The target was the bacterial ribosome-associated translation inhibitor RaiA.

Target sequence: MIEAITITGIKYDLDDTTKKYVTKKIGRLDRYLPKHARKSVTADVRLKEVNKDHGNKYEAEVVLTVPGGVVEASDSTVNMLAAVDIVEMKLMTQLRKYKQATMPHVGSRGVLSRFKRSYARES

Starting nanobody, numbered sequentially along the chain: QVQLVESGGGLVQAGGSLRLSCAASGSTFGFLLMGWYRQAPGKQRELVAAITSLGNIAYADSVKGRFTLSRDNAKNTVYLQMNSLKPEDTAVYYCNVRDGDEYWGQGTQVTVSS

The predicted pose of the binder on its target:
């Protein structure tokens, strides 16, 4: 479990249910890290209400700080816990890419030996 | 609207130093993440360093110990002090900031001559 998690509310009153949900959902993401990164990972979580022209939305933004990099995702929906679920899924996908990019390759192993690291490609 | 103003790039001899700045404006609550990426010709854009509003920092292995990232939350400004520069540090350096949306600077050229 990620132990260093900080949760901040921006125009959003954090209750205990939301804090527990985020801590559990985001805190379990260390399972997708290589073992050497699991003890150094930190999570910065920002939960905010964003006012759009057609009603309130709830935004979750999460940054994971890992050895050699950052993994970030955000999303907004009409439900804060649903936004956290979407962000957790986005982070899981990026963590799998991070783990693969840090694995050593020795010899030829078919398709894996031909892939290149592709983290930080999005813009 | 978010605006990014990058400065501090240029030409420097190997072993020299440069300090990059990126001043960001237009975010009501500030940016959770600010940092620098770089792209050399023919290569993919790569992370150099990133810092959160709470001060958590990541450095690429290739720059660790030589580069120092800092931020001023009140000014929404991030600084990259680059020491012991090498020719392989030659690239366009891009400021990157995030407040739920992602924003990129126009880029500043850093050229390190041997």
């Amino acid at each position: 479990m990620i132990e260093a998690i900080t949760i901040t509310g921006i125009k959003y009153d954090l209750d205990d249910t939301t804090k527990k949900y985020v801590t559990k959902k985001i805190g379990r993401l260390d399972r997708y890290l290589p073992k050497h990164a699991r003890k150094s990972v930190t999570a910065d979580v920002r939960l905010k209400e964003v006012n759009k022209d057609h009603g309130n939305k709830y935004e979750a933004e999460v940054v994971l700080t890992v050895p050699g990099g950052v993994v970030e995702a955000s999303d907004s929906t009409v439900n804060m816990l649903a936004a956290v679920d979407i962000v957790e899924m986005k982070l899981m996908t990026q963590l799998r890419k991070y783990k693969q990019a840090t694995m050593p390759h020795v010899g030829s192993r078919g398709v894996l030996s031909r892939f290149k690291r592709s983290y930080a490609r999005e813009s | 609207q978010v605006q990014l103003v990058e400065s501090g790039g240029g030409l420097v001899q190997a072993g020299g130093s440069l300090r990059l700045s990126c001043a960001a404006s237009g975010s009501t609550f500030g940016f959770l993440l600010m940092g620098w990426y770089r792209q050399a010709p023919g290569k993919q854009r790569e992370l150099v360093a990133a810092i959160t509003s709470l001060g958590n920092i990541a450095y690429a292995d290739s720059v660790k110990g030589r580069f120092t990232l800092s931020r001023d939350n009140a000014k929404n400004t991030v600084y990259l002090q680059m020491n012991s520069l090498k020719p392989e540090d030659t690239a366009v350096y891009y400021c990157n900031v995030r407040d739920g949306d992602e924003y990129w600077g126009q880029g500043t050229q850093v050229t390190v001559s041997s």

All structures and binding outcomes were computed, and none was checked by experiment.

In the first candidate, histidine in place of the nanobody's Arg98 seemed to diminish predicted affinity greatly. This CDR3 arginine had lain against the target's Glu72 and formed a salt bridge with it. The variant could not be placed reliably, perhaps because histidine is shorter and mostly uncharged. The starting design was kept.

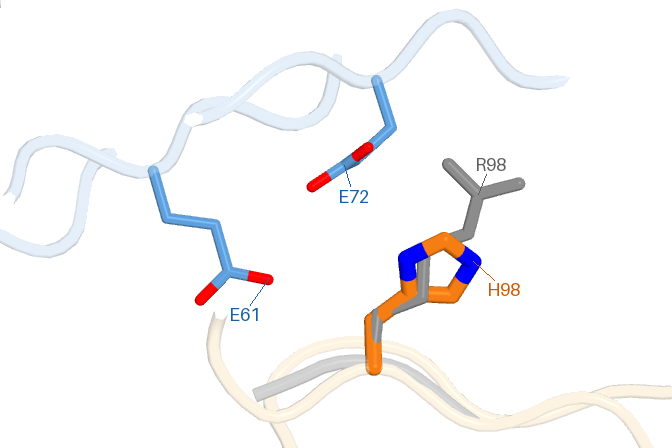
Histidine (orange) in place of Arg98 (gray), overlaid on the earlier pose, with target Glu61 and Glu72 (blue). Dashes in these pictures mark polar contacts in a single prediction; the text goes by what most predictions agree on, which may be fewer bonds.

Glycine in place of Phe29, with aspartate in place of both Gly100 and Glu102, probably impaired modelled binding severely. In CDR1, Phe29 had rested on target Ile10 and Lys11. In CDR3, the Gly100 backbone had hydrogen-bonded to target Glu61 and Ser74, while Glu102 made little contact. No dependable complex emerged, and the edits' effects could not be separated.

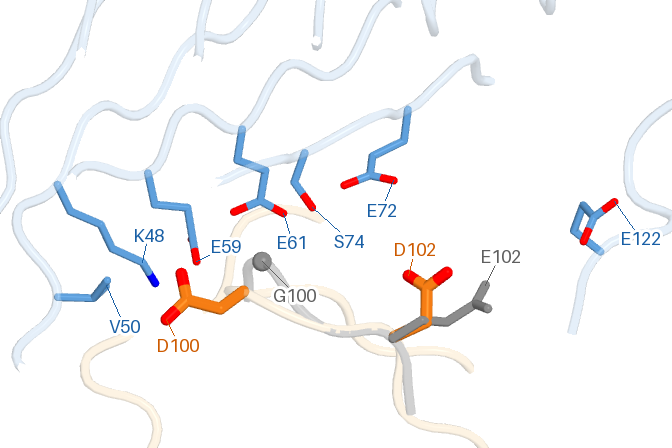
Aspartates in place of Gly100 and Glu102, overlaid on the earlier pose, with target Glu59, Glu61 and Ser74.

The candidate with tyrosine in place of Asn56 and asparagine in place of Gly100 received a computed verdict of strongly detrimental. Asn56, in CDR2, had touched target Thr42 and Thr65 and hydrogen-bonded to Asp44. Either larger side chain may have crowded the interface, although the variant's position was too uncertain to tell.

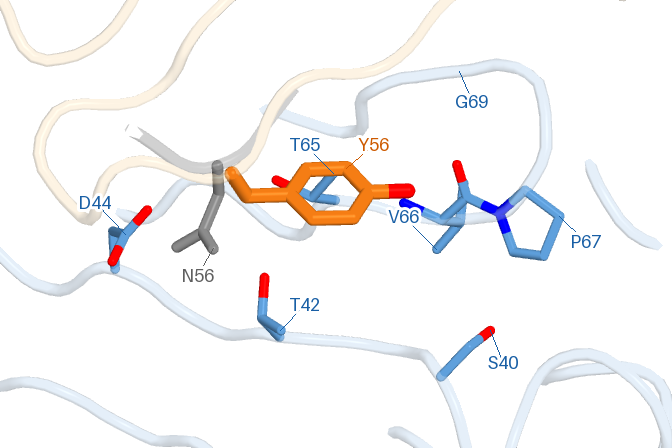
Tyrosine in place of Asn56, overlaid on the earlier pose, with target Thr42, Asp44 and Thr65.

Next came leucine in place of Phe31 and asparagine in place of both Arg98 and Asp99. Predicted affinity worsened sharply, with no settled binding mode. Phe31, in CDR1, had only grazed target Arg46, and the Asp99 backbone had hydrogen-bonded to target Lys48. Loss of the Arg98 salt bridge was again a plausible contributor.

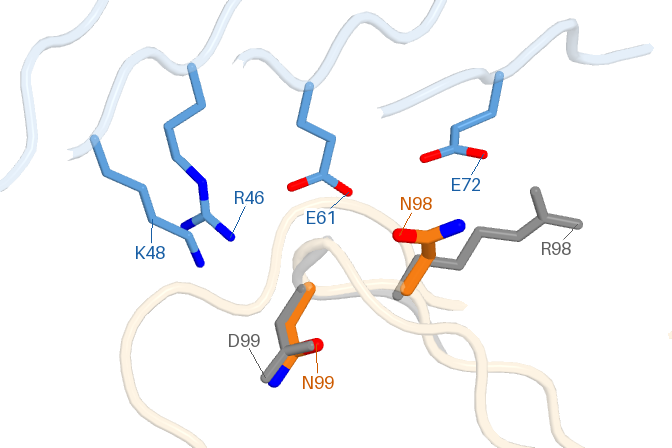
Asparagines in place of Arg98 and Asp99, overlaid on the earlier pose, with target Lys48 and Glu72.

Tyrosine in place of Gly30 and isoleucine in place of Leu33, both in CDR1, seemed to reduce predicted affinity drastically. The Gly30 backbone had hydrogen-bonded to target Arg46, and Leu33 had covered target Val63 and Val70. Added bulk or altered branching may have spoiled this fit, but no trustworthy structure showed which.

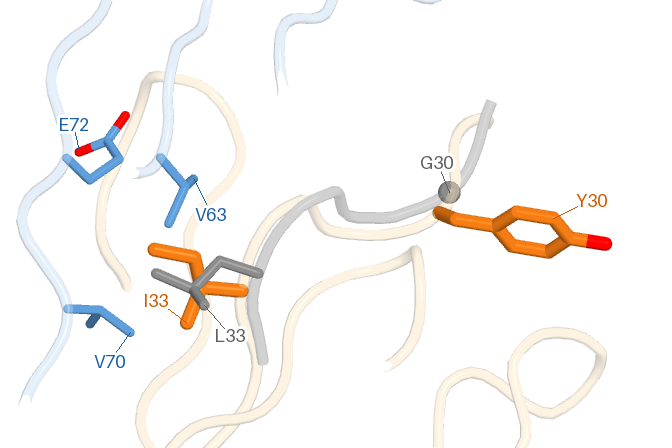
Isoleucine in place of Leu33 and tyrosine in place of Gly30, with target Val63 and Val70.

Phenylalanine in place of Leu33 alone probably weakened modelled binding greatly. The nanobody no longer docked convincingly. Since both residues are hydrophobic, the target's Val63 and Val70 apparently selected for shape as well, suiting leucine better than a broad, rigid ring.

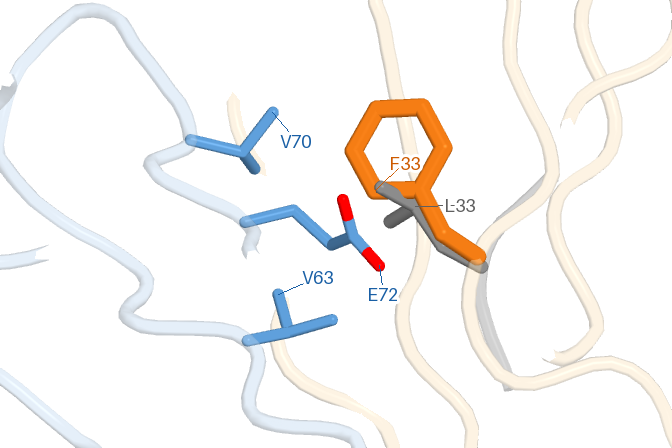
Phenylalanine in place of Leu33, overlaid on the earlier pose, with target Val63 and Val70.

For tyrosine in place of Phe31, alanine in place of Asn56 and leucine in place of Ala58, the computed verdict was highly detrimental. The complex was poorly defined. Alanine could not reproduce Asn56's hydrogen bond to target Asp44, and leucine may have been too large where Ala58, in CDR2, had met target Gly69.

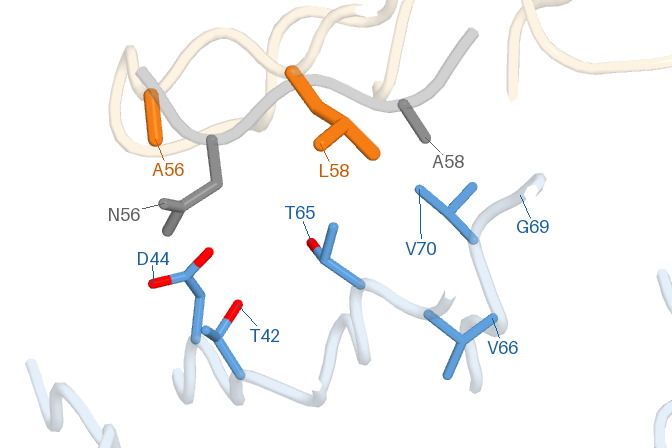
Leucine in place of Ala58 and alanine in place of Asn56, with target Asp44 and Gly69.

With serine in place of Leu54 and methionine in place of Ile57, both in CDR2, predicted affinity improved. Leu54 had leaned on target Thr6, whereas Ser54 hydrogen-bonded to target Asp44, whose carboxylate is a good partner for a hydroxyl. Residue 57 only brushed target Thr65 before and after. The new bond offered a possible explanation, though neither edit was tested alone. Both were carried forward in the best design so far.

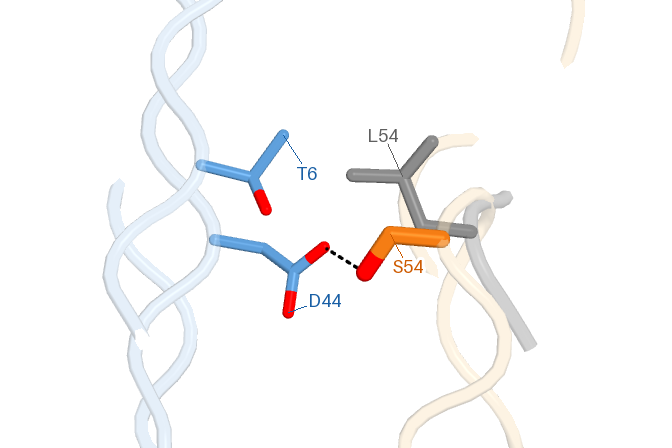
Serine in place of Leu54, with target Thr6 and Asp44.

Tyrosine in place of both Leu32 and Met57, with glutamine in place of Glu102, seemed to diminish predicted affinity severely. Of the three, only Leu32, in CDR1, had been closely engaged, against target Arg46, Glu61 and Val63. A ring may not have fitted there, but the variant yielded no reliable arrangement.

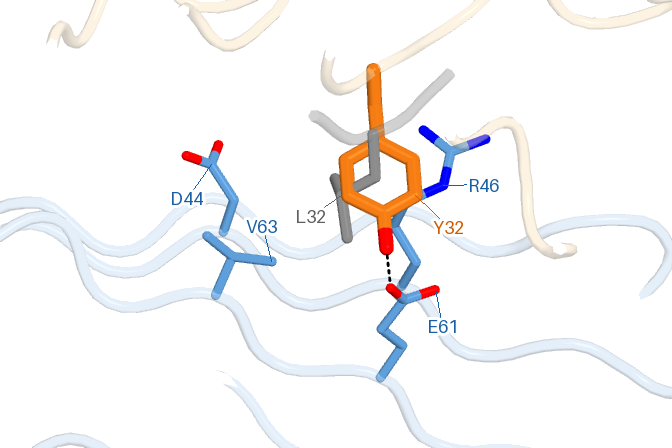
Tyrosine in place of Leu32, with target Arg46, Glu61 and Val63.

Glycine in place of Arg98 probably impaired modelled binding greatly. The packing and salt bridge with target Glu72 vanished, the nanobody shifted, and Gly98 merely skimmed target Arg114. Like the histidine variant, this single edit suggested that the position needed a long, positively charged side chain.

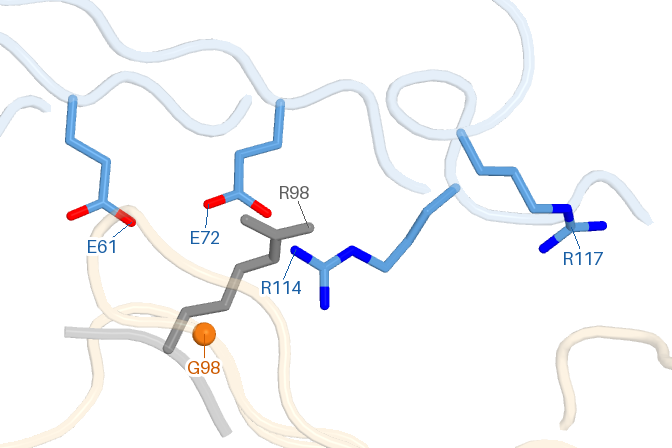
Glycine in place of Arg98, with target Glu72 and Arg114.

The candidate with tryptophan in place of Gly30, histidine in place of Leu33 and lysine in place of Thr52 was predicted to be far poorer. Its placement was unresolved. Histidine brought polarity to the position facing the target's valines, lysine removed a CDR2 hydroxyl suited to hydrogen-bonding with target Asp44, and tryptophan added bulk. Any of these could have mattered.

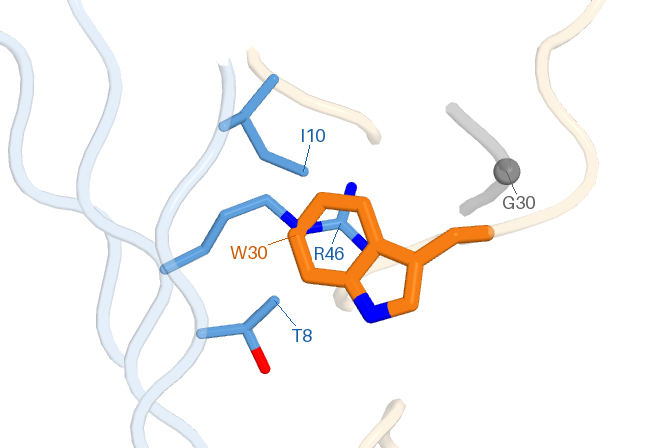
Tryptophan in place of Gly30, overlaid on the earlier pose, with target Ile10 and Arg46.

Leucine in place of Tyr59 was paired with valine in place of Gly100. Predicted affinity fell steeply. Residue 59, in CDR2, stayed marginal, near target Gly68. Val100 kept the backbone hydrogen bond to target Glu61 and added packing against Glu61 and Ser74, but the nanobody moved. The local contacts did not explain the loss.

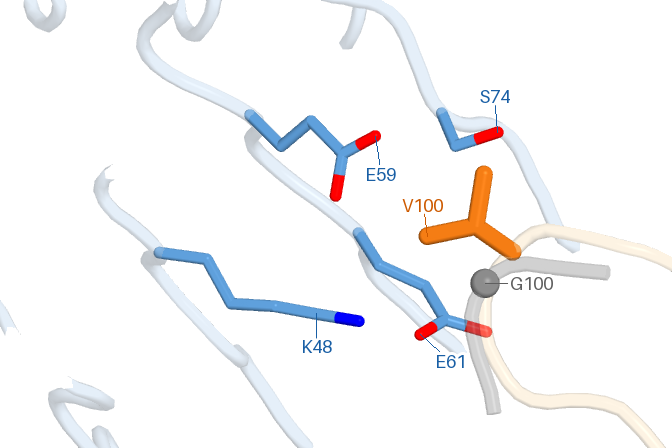
Valine in place of Gly100, with target Glu61 and Ser74.

Glutamine in place of Gly30, isoleucine in place of Leu33 and tyrosine in place of Glu102 seemed to lower predicted affinity greatly. Gln30 kept the backbone bond to target Arg46, Tyr102 hydrogen-bonded to target Glu72, and Asp99 gained a salt bridge with target Lys48. However, Ile33 lost contact with target Val63, as did Phe29 with target Lys11. The lost packing may have outweighed the polar gains.

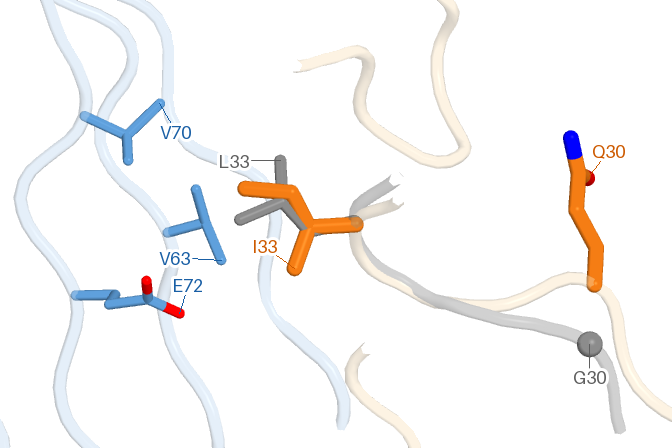
Isoleucine in place of Leu33 and glutamine in place of Gly30, with target Val63 and Val70.

Glycine in place of Phe29, glutamate in place of Gly30 and aspartate in place of Glu102 probably impaired modelled binding. Glu30 preserved the backbone bond to target Arg46, and residue 102 remained unengaged. Removing the ring ended its packing against target Ile10 and Lys11, which may have contributed to an accompanying shift of the nanobody.

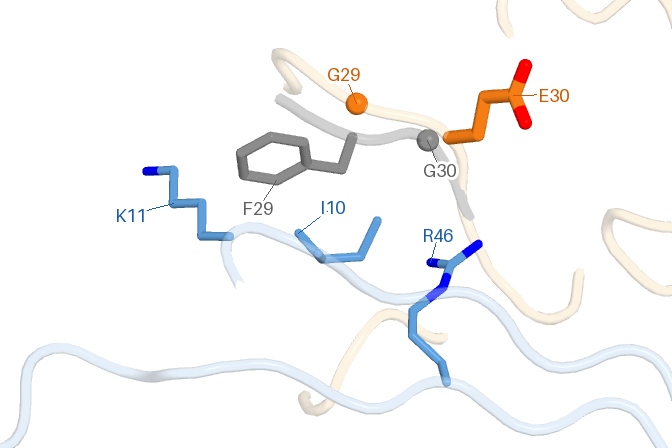
Glycine in place of Phe29 and glutamate in place of Gly30, with target Ile10, Lys11 and Arg46.

For serine in place of Thr52, isoleucine in place of Met57 and tyrosine in place of Arg98, the computed verdict was strongly detrimental. No clear binding mode was found. The first two edits were fairly conservative, so suspicion fell on the neutral tyrosine, which could not form a salt bridge with target Glu72.

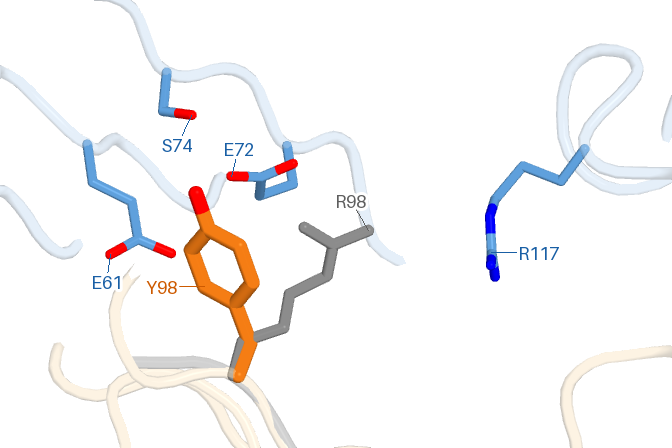
Tyrosine in place of Arg98, overlaid on the earlier pose, with target Glu61 and Glu72.

With tyrosine in place of Phe29, predicted affinity improved. The ring still lay against target Ile10 and Lys11, and a hydrogen bond to Lys11 appeared. The added hydroxyl presumably supplied a polar contact at no cost in packing. This candidate became the best design so far.

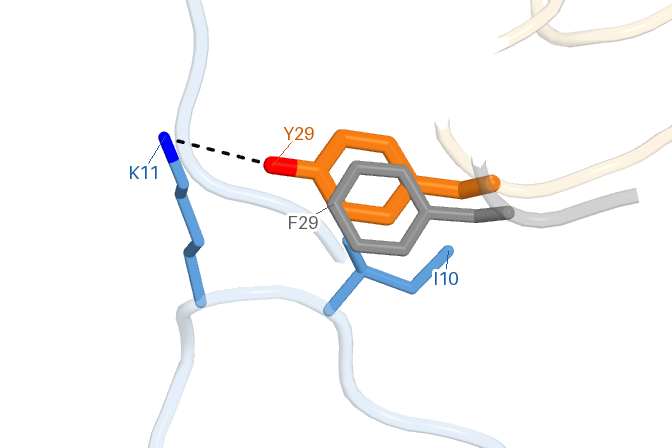
Tyrosine in place of Phe29, with target Ile10 and Lys11.

Glutamine in place of both Leu33 and Asp99, with arginine in place of Ser54, seemed to diminish predicted affinity sharply. The complex could not be modelled with confidence. Polar Gln33 may have matched target Val63 and Val70 poorly, and arginine, despite its complementary charge, may have been too long to replace serine beside target Asp44.

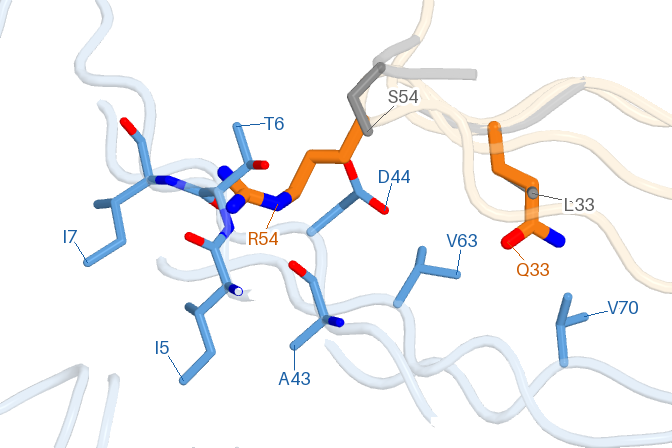
Arginine in place of Ser54 and glutamine in place of Leu33, overlaid on the earlier pose, with target Asp44, Val63 and Val70.

Proline in place of Gly30, arginine in place of Asp101 and lysine in place of Glu102 probably improved modelled binding. Pro30 retained the backbone bond to target Arg46 and may have stiffened CDR1. Neither acidic CDR3 residue had held a lasting contact, but Lys102 formed a salt bridge with target Glu72 and Arg101 lightly touched target Glu61, against which Arg98 now also packed. Tyr29 left target Lys11 to rest on Arg46 and hydrogen-bond to Lys48. The charge reversals plausibly suited the target's glutamates, although no edit was isolated. All three were kept.

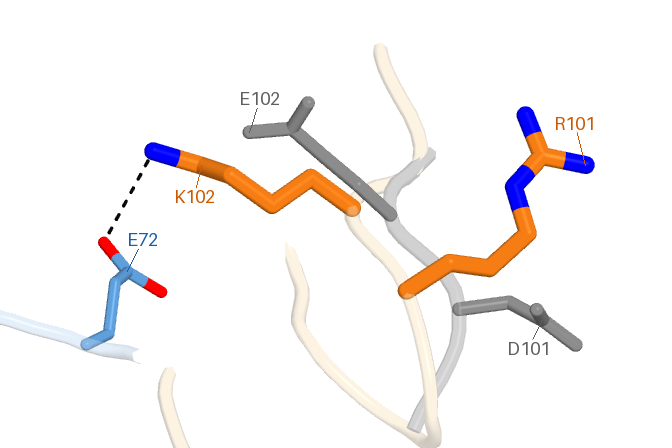
Lysine in place of Glu102 and arginine in place of Asp101, with target Glu72.

This candidate was the best overall, carrying Tyr29, Pro30, Ser54, Met57, Arg101 and Lys102. Its interface was confidently modelled, and its predicted binding was far better than that of the starting nanobody.

Final sequence: QVQLVESGGGLVQAGGSLRLSCAASGSTYPFLLMGWYRQAPGKQRELVAAITSSGNMAYADSVKGRFTLSRDNAKNTVYLQMNSLKPEDTAVYYCNVRDGRKYWGQGTQVTVSS

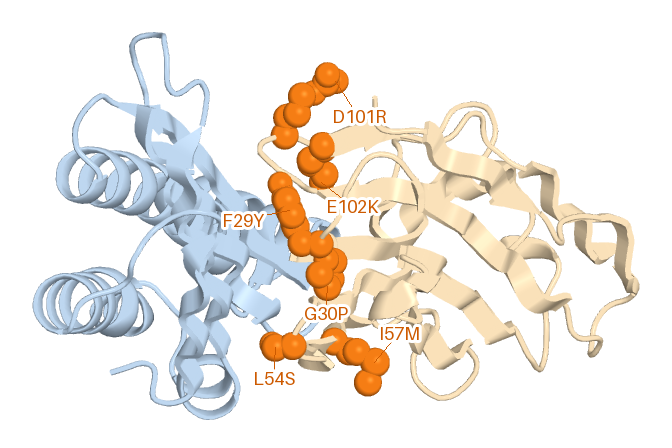
The final complex, with the target pale blue, the nanobody pale orange and side chains that differ from the start as orange spheres.

The predictions favored a binder that matched several neighboring patches on RaiA's strands. Opposite target Glu61 and Glu72, they favored long, positive CDR3 side chains, above all Arg98, with Lys102 alongside. Over target Val63 and Val70, they favored the aliphatic pair Leu32 and Leu33. Around target Asp44, the best design held small hydrogen-bond donors at positions 52, 54 and 56. An aromatic residue at position 29, preferably tyrosine, covered target Ile10, while Asp99 paired with target Lys48. The backbones of residues 30 and 100 bonded to target Arg46 and Glu61, respectively.

The clearest things to avoid were removing the charge of Arg98 and putting a ring in place of Leu33. Other replacements of Leu33, large side chains at positions 30, 32 and 58, and replacements of Gly100 also accompanied poorer predicted binding, but were seen only in combination with other edits.